An aspartate exposed on a helix marked the middle of the site on the target, a bacterial YdhG-like domain-containing protein. Acidic and basic side chains surrounded it, and a patch of leucines lay nearby. The binder was a nanobody, numbered sequentially here rather than by an antibody scheme.

Target sequence: MAQIKTHASAASVDSFIAAVPDARRRADAESLRTLLEDVSGCAAKMWGPTIIGFGSYHYRYDSGHEGDMAMIGFSPRKANLVLYFPRDFEGADALVAQLGKLKAGKGCLYVNRLSDLDGDRLADFARRSVAHMRATYPTTD

Starting nanobody: QVQLQESGGGLVQAGGSLRLSCAVSGISVSALYMYWYRQAPGKQRELVAIISKDGDTDYADSAKGRFTISRDNTKNTVYLQMDNLKPEDTAVYYCNARRNFNRYWGQGTQVTVSS

Structure prediction before any mutation:
Amino acid sequence: MAQIKTHASAASVDSFIAAVPDARRRADAESLRTLLEDVSGCAAKMWGPTIIGFGSYHYRYDSGHEGDMAMIGFSPRKANLVLYFPRDFEGADALVAQLGKLKAGKGCLYVNRLSDLDGDRLADFARRSVAHMRATYPTTD
Amino acid sequence: QVQLQESGGGLVQAGGSLRLSCAVSGISVSALYMYWYRQAPGKQRELVAIISKDGDTDYADSAKGRFTISRDNTKNTVYLQMDNLKPEDTAVYYCNARRNFNRYWGQGTQVTVSS
Repeated sequence: MAQIKTHASAASVDSFIAAVPDARRRADAESLRTLLEDVSGCAAKMWGPTIIGFGSYHYRYDSGHEGDMAMIGFSPRKANLVLYFPRDFEGADALVAQLGKLKAGKGCLYVNRLSDLDGDRLADFARRSVAHMRATYPTTD
Repeated sequence: QVQLQESGGGLVQAGGSLRLSCAVSGISVSALYMYWYRQAPGKQRELVAIISKDGDTDYADSAKGRFTISRDNTKNTVYLQMDNLKPEDTAVYYCNARRNFNRYWGQGTQVTVSS
């Protein structure tokens, strides 16, 4: 039975953010890193080449496929910020509707700038998302 | 400039009640998310209750049904009503405010629940 595990890498989050070319995107990435470290109590770690993640959870599908992923995270991309905030909990859609200017995708949220969002509501949404993950899966900080 | 001052802590018997207050100066509580945290000796600081700037509330599982967070905008004060207190509630209680990405902390007030 094959088991696939994904683990945080040793790659530097500081170096990754410093390499982001756009100064506004870099500043937003630093603000979001600080927010998510505060909300999660977890240090930021790189998950793959472009995702900054906080904490870890273990999943197992009915197929037997299992692995680890960041509980919550984001990726500063050329075009936008991609937020990987779990939202499969009750009331999440209503909370997302209050966050500000964003586009919802499959399993993620797309944001042009952090200033397009209500920072207080974003912090509260992130807190609820982390709490949901901790209640739903085995987790490590 | 922004200051938070907790009060209302003390010694209480198990099953008893206390009301904590957090007086806020330098910023209006109506514009803020306000939080109560607590820290017991040898433990990490933990969230107890939240009141959003819209007045919506949320609680840690350990506080649900026993604690109530509330806000008085005219006094610029946040409260934590704690009922049916247990020895496990013994901790320093801190109020905290968030405005966007900044946090402001009070100095804390001791709550001690005797068995």

All structures and outcomes were computed from structure predictions, and none was measured. Each variant was compared with the template, the best design up to that point.

At the start, the binder's CDR1 and CDR2 loops met that aspartate, Asp120, and the target's Asp118, Arg121, Asp124 and Arg127. CDR3 also reached Asp120, along with the target's Asp38 and the leucine patch.

## Variant 1

Adding Tyr33Phe + Phe101His was predicted to make binding much weaker. In CDR1, Tyr33 had rested against target Asp120 and Asp124, while Phe101 in CDR3 covered target Leu35, Leu114 and Gly119. The variant could not be placed reliably. Either the lost hydroxyl or a polar ring among leucines could have been responsible.

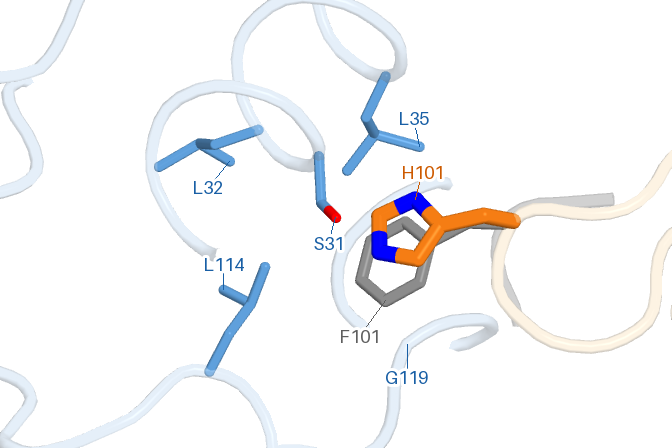
Phe101His overlaid on the earlier pose, with the old side chain gray, the new one orange, and target residues including Leu35, Leu114 and Gly119 blue. Each close-up shows one of several predicted models, with close polar atoms joined by dashes; some don't hold up in repeat predictions, and the text doesn't count them.

## Variant 2

The Arg103Ser variant was expected to bind far more weakly than the template. Arg103 in CDR3 had lain against target Asp38 and formed a salt bridge with it. Serine, short and neutral, probably could not replace that pairing, and no dependable complex emerged.

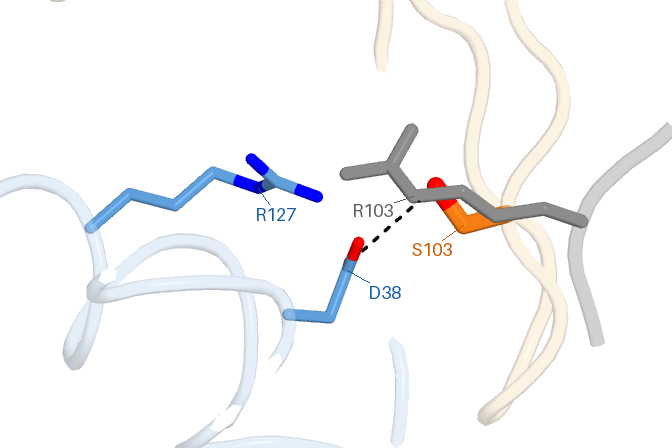
Arg103Ser with target Asp38 and Arg127.

## Variant 3

Asp54Pro was predicted to impair binding severely. Asp54 in CDR2 had formed a salt bridge with target Arg121. Proline removed the charge and constrained the backbone, either of which might explain why the binder's position became uncertain.

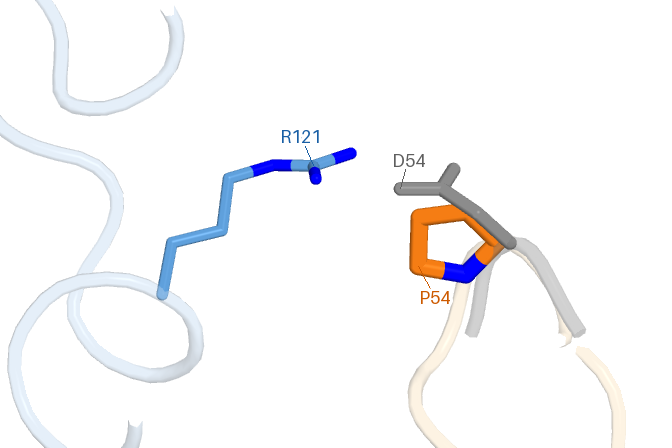
Asp54Pro overlaid on the earlier pose, beside target Arg121.

## Variant 4

Modelled binding fell sharply after Tyr33Ile, and no binding mode was well supported. Tyrosine had offered a flat ring with a polar tip to target Asp120 and Asp124. A branched hydrocarbon was presumably a poor partner for those two carboxylates.

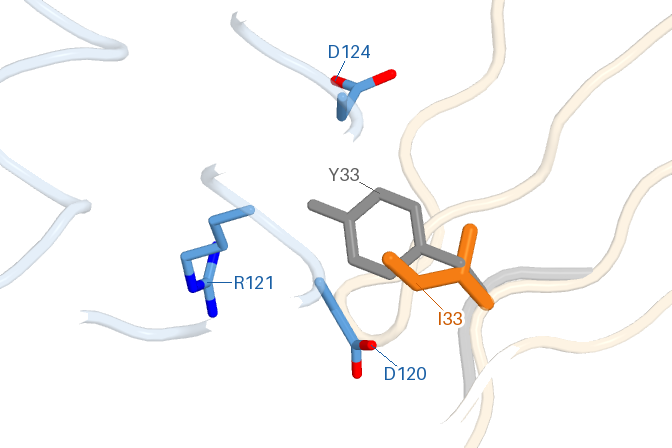
Tyr33Ile overlaid on the earlier pose, with target Asp120, Arg121 and Asp124.

## Variant 5

Introducing Arg98Gln was predicted to weaken binding greatly. Arg98 in CDR3 had paired with target Asp38 and leaned on target Ala123. Glutamine can form hydrogen bonds but is shorter and uncharged, and the lack of a reliable complex suggested that polarity alone was insufficient.

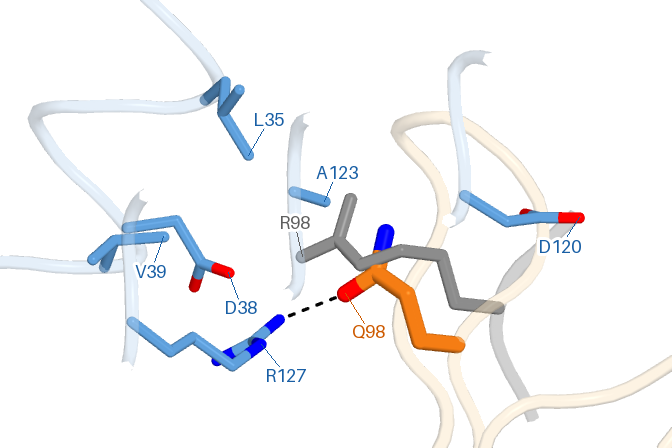
Arg98Gln with nearby target residues, including Asp38, Asp120 and Ala123.

## Variant 6

The Tyr33Leu variant was expected to bind much less tightly. Like isoleucine, leucine left the binder without a credible position. Moving the branch point did not help, which suggested that hydrophobic bulk could not substitute for tyrosine against target Asp120 and Asp124.

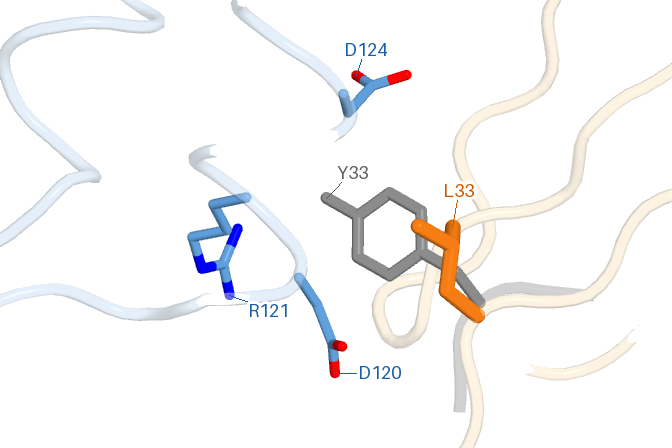
Tyr33Leu overlaid on the earlier pose, with target Asp120, Arg121 and Asp124.

## Variant 7

Asn100Gly + Arg103Lys was predicted to improve binding, and this variant became the template. Glycine gave up the hydrogen bond from Asn100 in CDR3 to the backbone of target Gly119 but kept its own backbone bond to target Asp120. Lys103 preserved the packing and salt bridge with target Asp38, and binder Arg98 gained contact with Asp120. The loop may have settled more closely, although neither change could be credited alone.

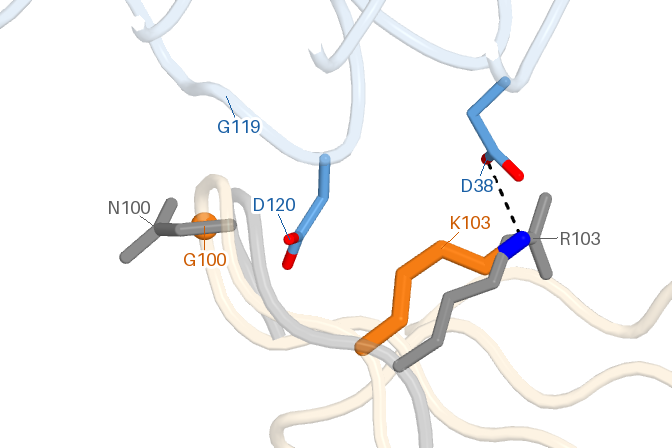
Asn100Gly + Arg103Lys with target Asp38, Gly119 and Asp120.

## Variant 8

Computed binding declined after Asp58Gln + Gly100Arg. In the template, Asp58 at the end of CDR2 had formed salt bridges with target Arg127 and Arg128, whereas glutamine made hydrogen bonds to target Asp124 and Arg127. Arg100 retained the backbone bond to target Asp120, but binder Arg98 lost its contact there. Lost charge pairing was a plausible cause, though the two changes were not separated.

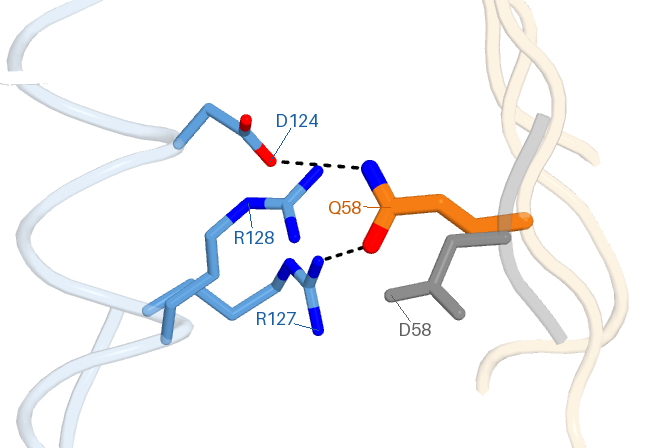
Asp58Gln with target Asp124, Arg127 and Arg128.

## Variant 9

Adding Asn102Asp was predicted to tighten binding, and the change was carried forward. Neither residue at this CDR3 position touched the target consistently. Binder Lys53 gained packing against target Arg121, but that distant contact did not clearly explain the computed improvement.

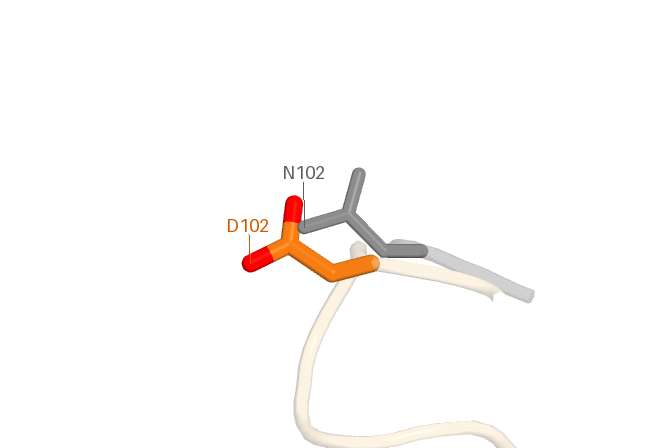
Asn102Asp, with no target residue close enough to be drawn.

## Variant 10

The Tyr33Gln + Ile50Tyr variant was expected to bind far more weakly. In the current template, Tyr33 lay against target Asp120, Arg121 and Asp124, and Ile50 in CDR2 against target Arg127. No trustworthy arrangement was found. Removing one ring may have cost packing, or adding the other may have crowded the interface.

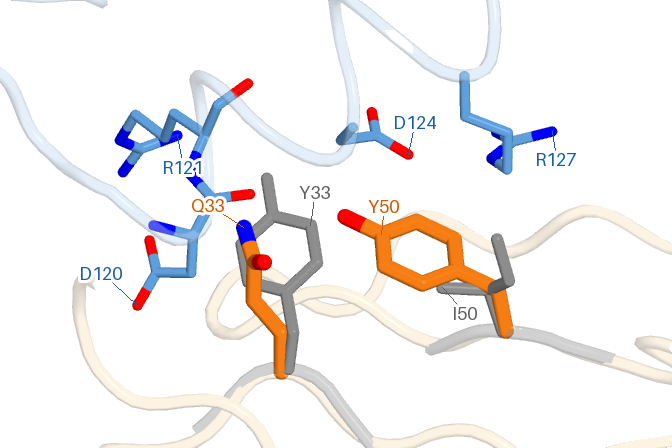
Tyr33Gln + Ile50Tyr overlaid on the earlier pose, with target Asp120, Arg121, Asp124 and Arg127.

## Variant 11

Arg99Lys was predicted to strengthen binding, and it joined the template. Both side chains at this CDR3 position were positively charged and only grazed target Asp120, so the contacts did not account for the gain.

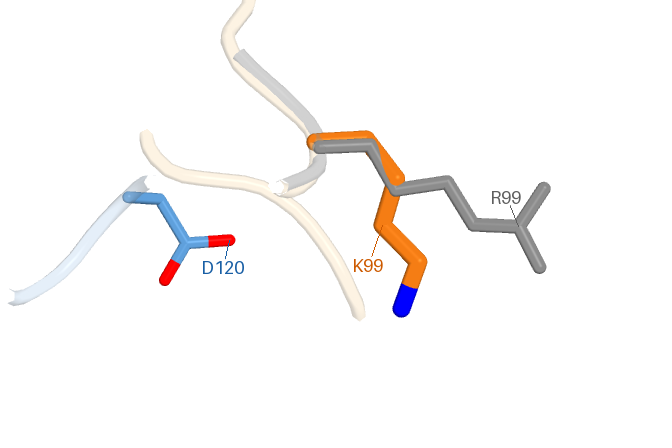
Arg99Lys beside target Asp120.

## Variant 12

Modelled binding dropped steeply after Arg98Thr. Arginine had paired with target Asp38 and lain across target Asp120 and Ala123, while threonine merely brushed target Asp120 and Arg127. The binder shifted, bringing its framework residue Tyr35 to target Asp124 and Arg127, and its Tyr37 to Arg127.

Meanwhile, binder Tyr33, Ile50 and Lys53 lost their contacts with target Arg121, Arg127 and Asp118, respectively. Arg98 therefore appeared to hold the whole binder in register.

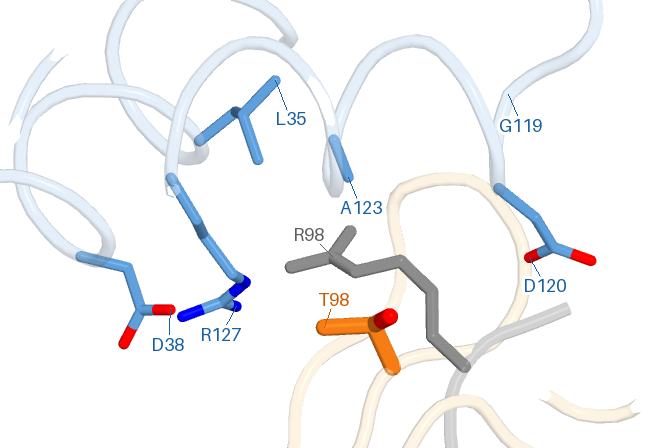
Arg98Thr with nearby target residues, including Asp38, Asp120, Ala123 and Arg127.

## Variant 13

Introducing Tyr33Lys + Asp54Tyr was predicted to make binding much weaker, and the complex was left ill-defined. Lysine might have complemented target Asp120 and Asp124, but it lacked the ring that had covered them and target Arg121. Tyr54 could not form the salt bridge to Arg121. Either loss might have sufficed.

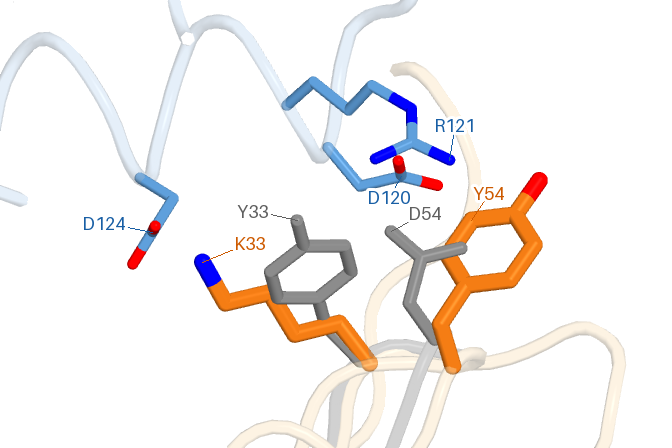
Tyr33Lys + Asp54Tyr overlaid on the earlier pose, with target Asp120, Arg121 and Asp124.

## Variant 14

The Asp54Ser variant was expected to bind much less tightly and could not be positioned with confidence. Serine is small and polar, without the rigidity of proline or the bulk of tyrosine. This pointed to the missing negative charge opposite target Arg121 as the likely common problem.

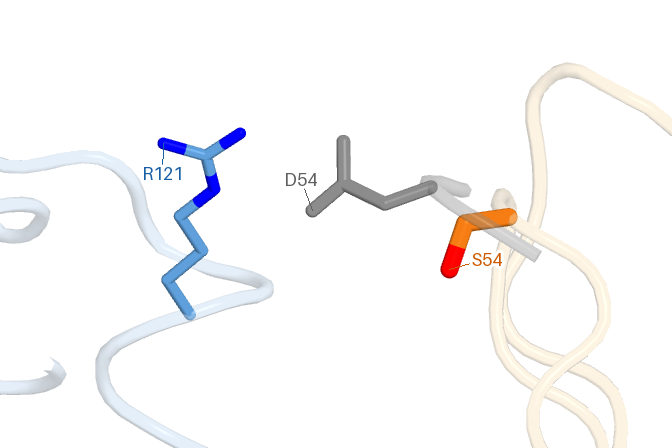
Asp54Ser beside target Arg121.

## Variant 15

Arg98Phe + Lys99His was predicted to impair binding greatly, leaving no convincing complex. Phenylalanine offered bulk for target Ala123 but no charge for target Asp38, and histidine replaced a lysine that had scarcely reached target Asp120. The earlier single changes made position 98 the likelier cause, without excluding position 99.

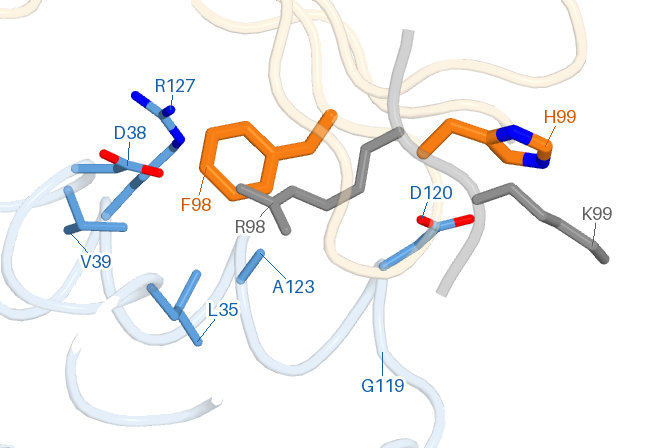
Arg98Phe + Lys99His with nearby target residues, including Asp38, Asp120 and Ala123.

## Variant 16

Computed binding fell markedly after Gly100Leu, and the binder's placement became unreliable. Gly100 had hydrogen-bonded through its backbone to target Asp120, including a bond between the two backbones. Asparagine and arginine had both kept a backbone bond here, so size alone was an unlikely explanation. A branched, nonpolar side chain may have suited this close polar contact poorly.

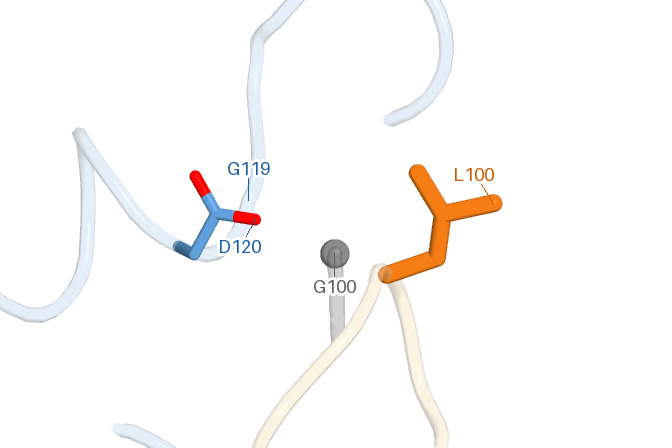
Gly100Leu overlaid on the earlier pose, with target Gly119 and Asp120.

## Variant 17

Adding Arg98Ser was predicted to weaken binding. Serine lost the salt bridge to target Asp38 and only skimmed target Ala123 and Arg127. The binder shifted much as with threonine, with the same losses at its Tyr33, Ile50 and Lys53. Binder Tyr35 met target Asp124 and Arg127, and binder Gln44 hydrogen-bonded to target Thr139, but these contacts apparently did not compensate.

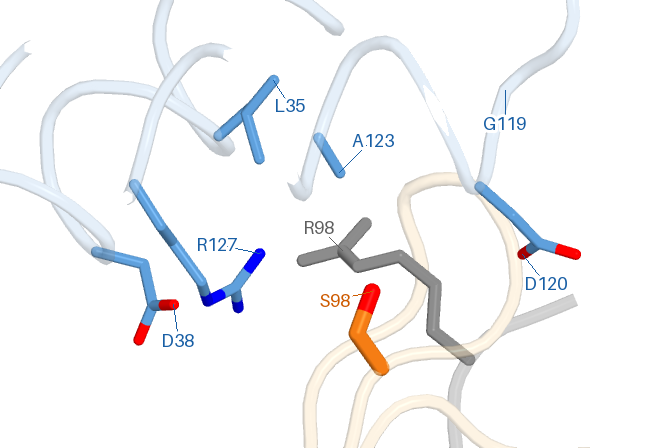
Arg98Ser with nearby target residues, including Asp38, Asp120, Ala123 and Arg127.

## Final design and requirements of the site

The best design was variant 11, which carried Arg99Lys + Asn100Gly + Asn102Asp + Arg103Lys, all in CDR3. Its interface was modelled with confidence, and it was predicted to bind far better than the starting nanobody.

Final sequence: QVQLQESGGGLVQAGGSLRLSCAVSGISVSALYMYWYRQAPGKQRELVAIISKDGDTDYADSAKGRFTISRDNTKNTVYLQMDNLKPEDTAVYYCNARKGFDKYWGQGTQVTVSS

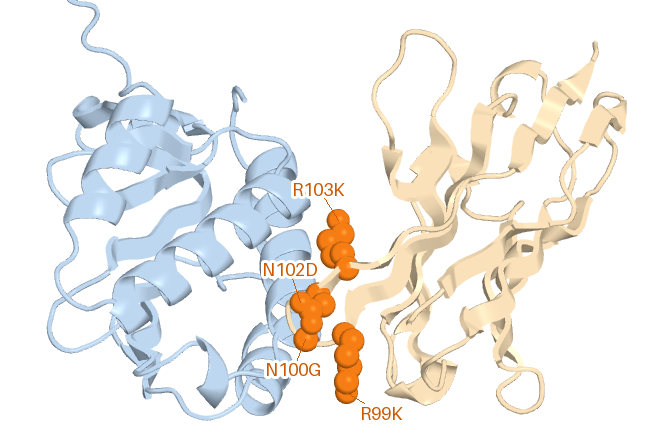
The final complex, with the target pale blue, the binder pale orange and the side chains that differ from the start as orange spheres.

The predictions favored matched charges across the site. Target Asp38 called for long, positive side chains, arginine at binder position 98 and lysine or arginine at 103. Target Arg121 was best met by Asp54, and target Arg127 by Asp58, although position 58 was changed only in a pair. Binder Lys53, never varied, paired with target Asp118 and Asp120.

Around target Asp120, the predictions favored tyrosine at binder position 33 and a close backbone approach at 100, where the best design had glycine. Binder Phe101 covered target Leu35, Leu114, Gly119 and Leu122, and binder Ile50 lay against target Arg127, though neither was tested alone. Lys99 and Asp102 were preferred in the binder for reasons the contacts did not reveal.

The changes to avoid, according to the predictions, were neutral residues at binder positions 54, 98 and 103, aliphatic replacements for Tyr33, and leucine at position 100.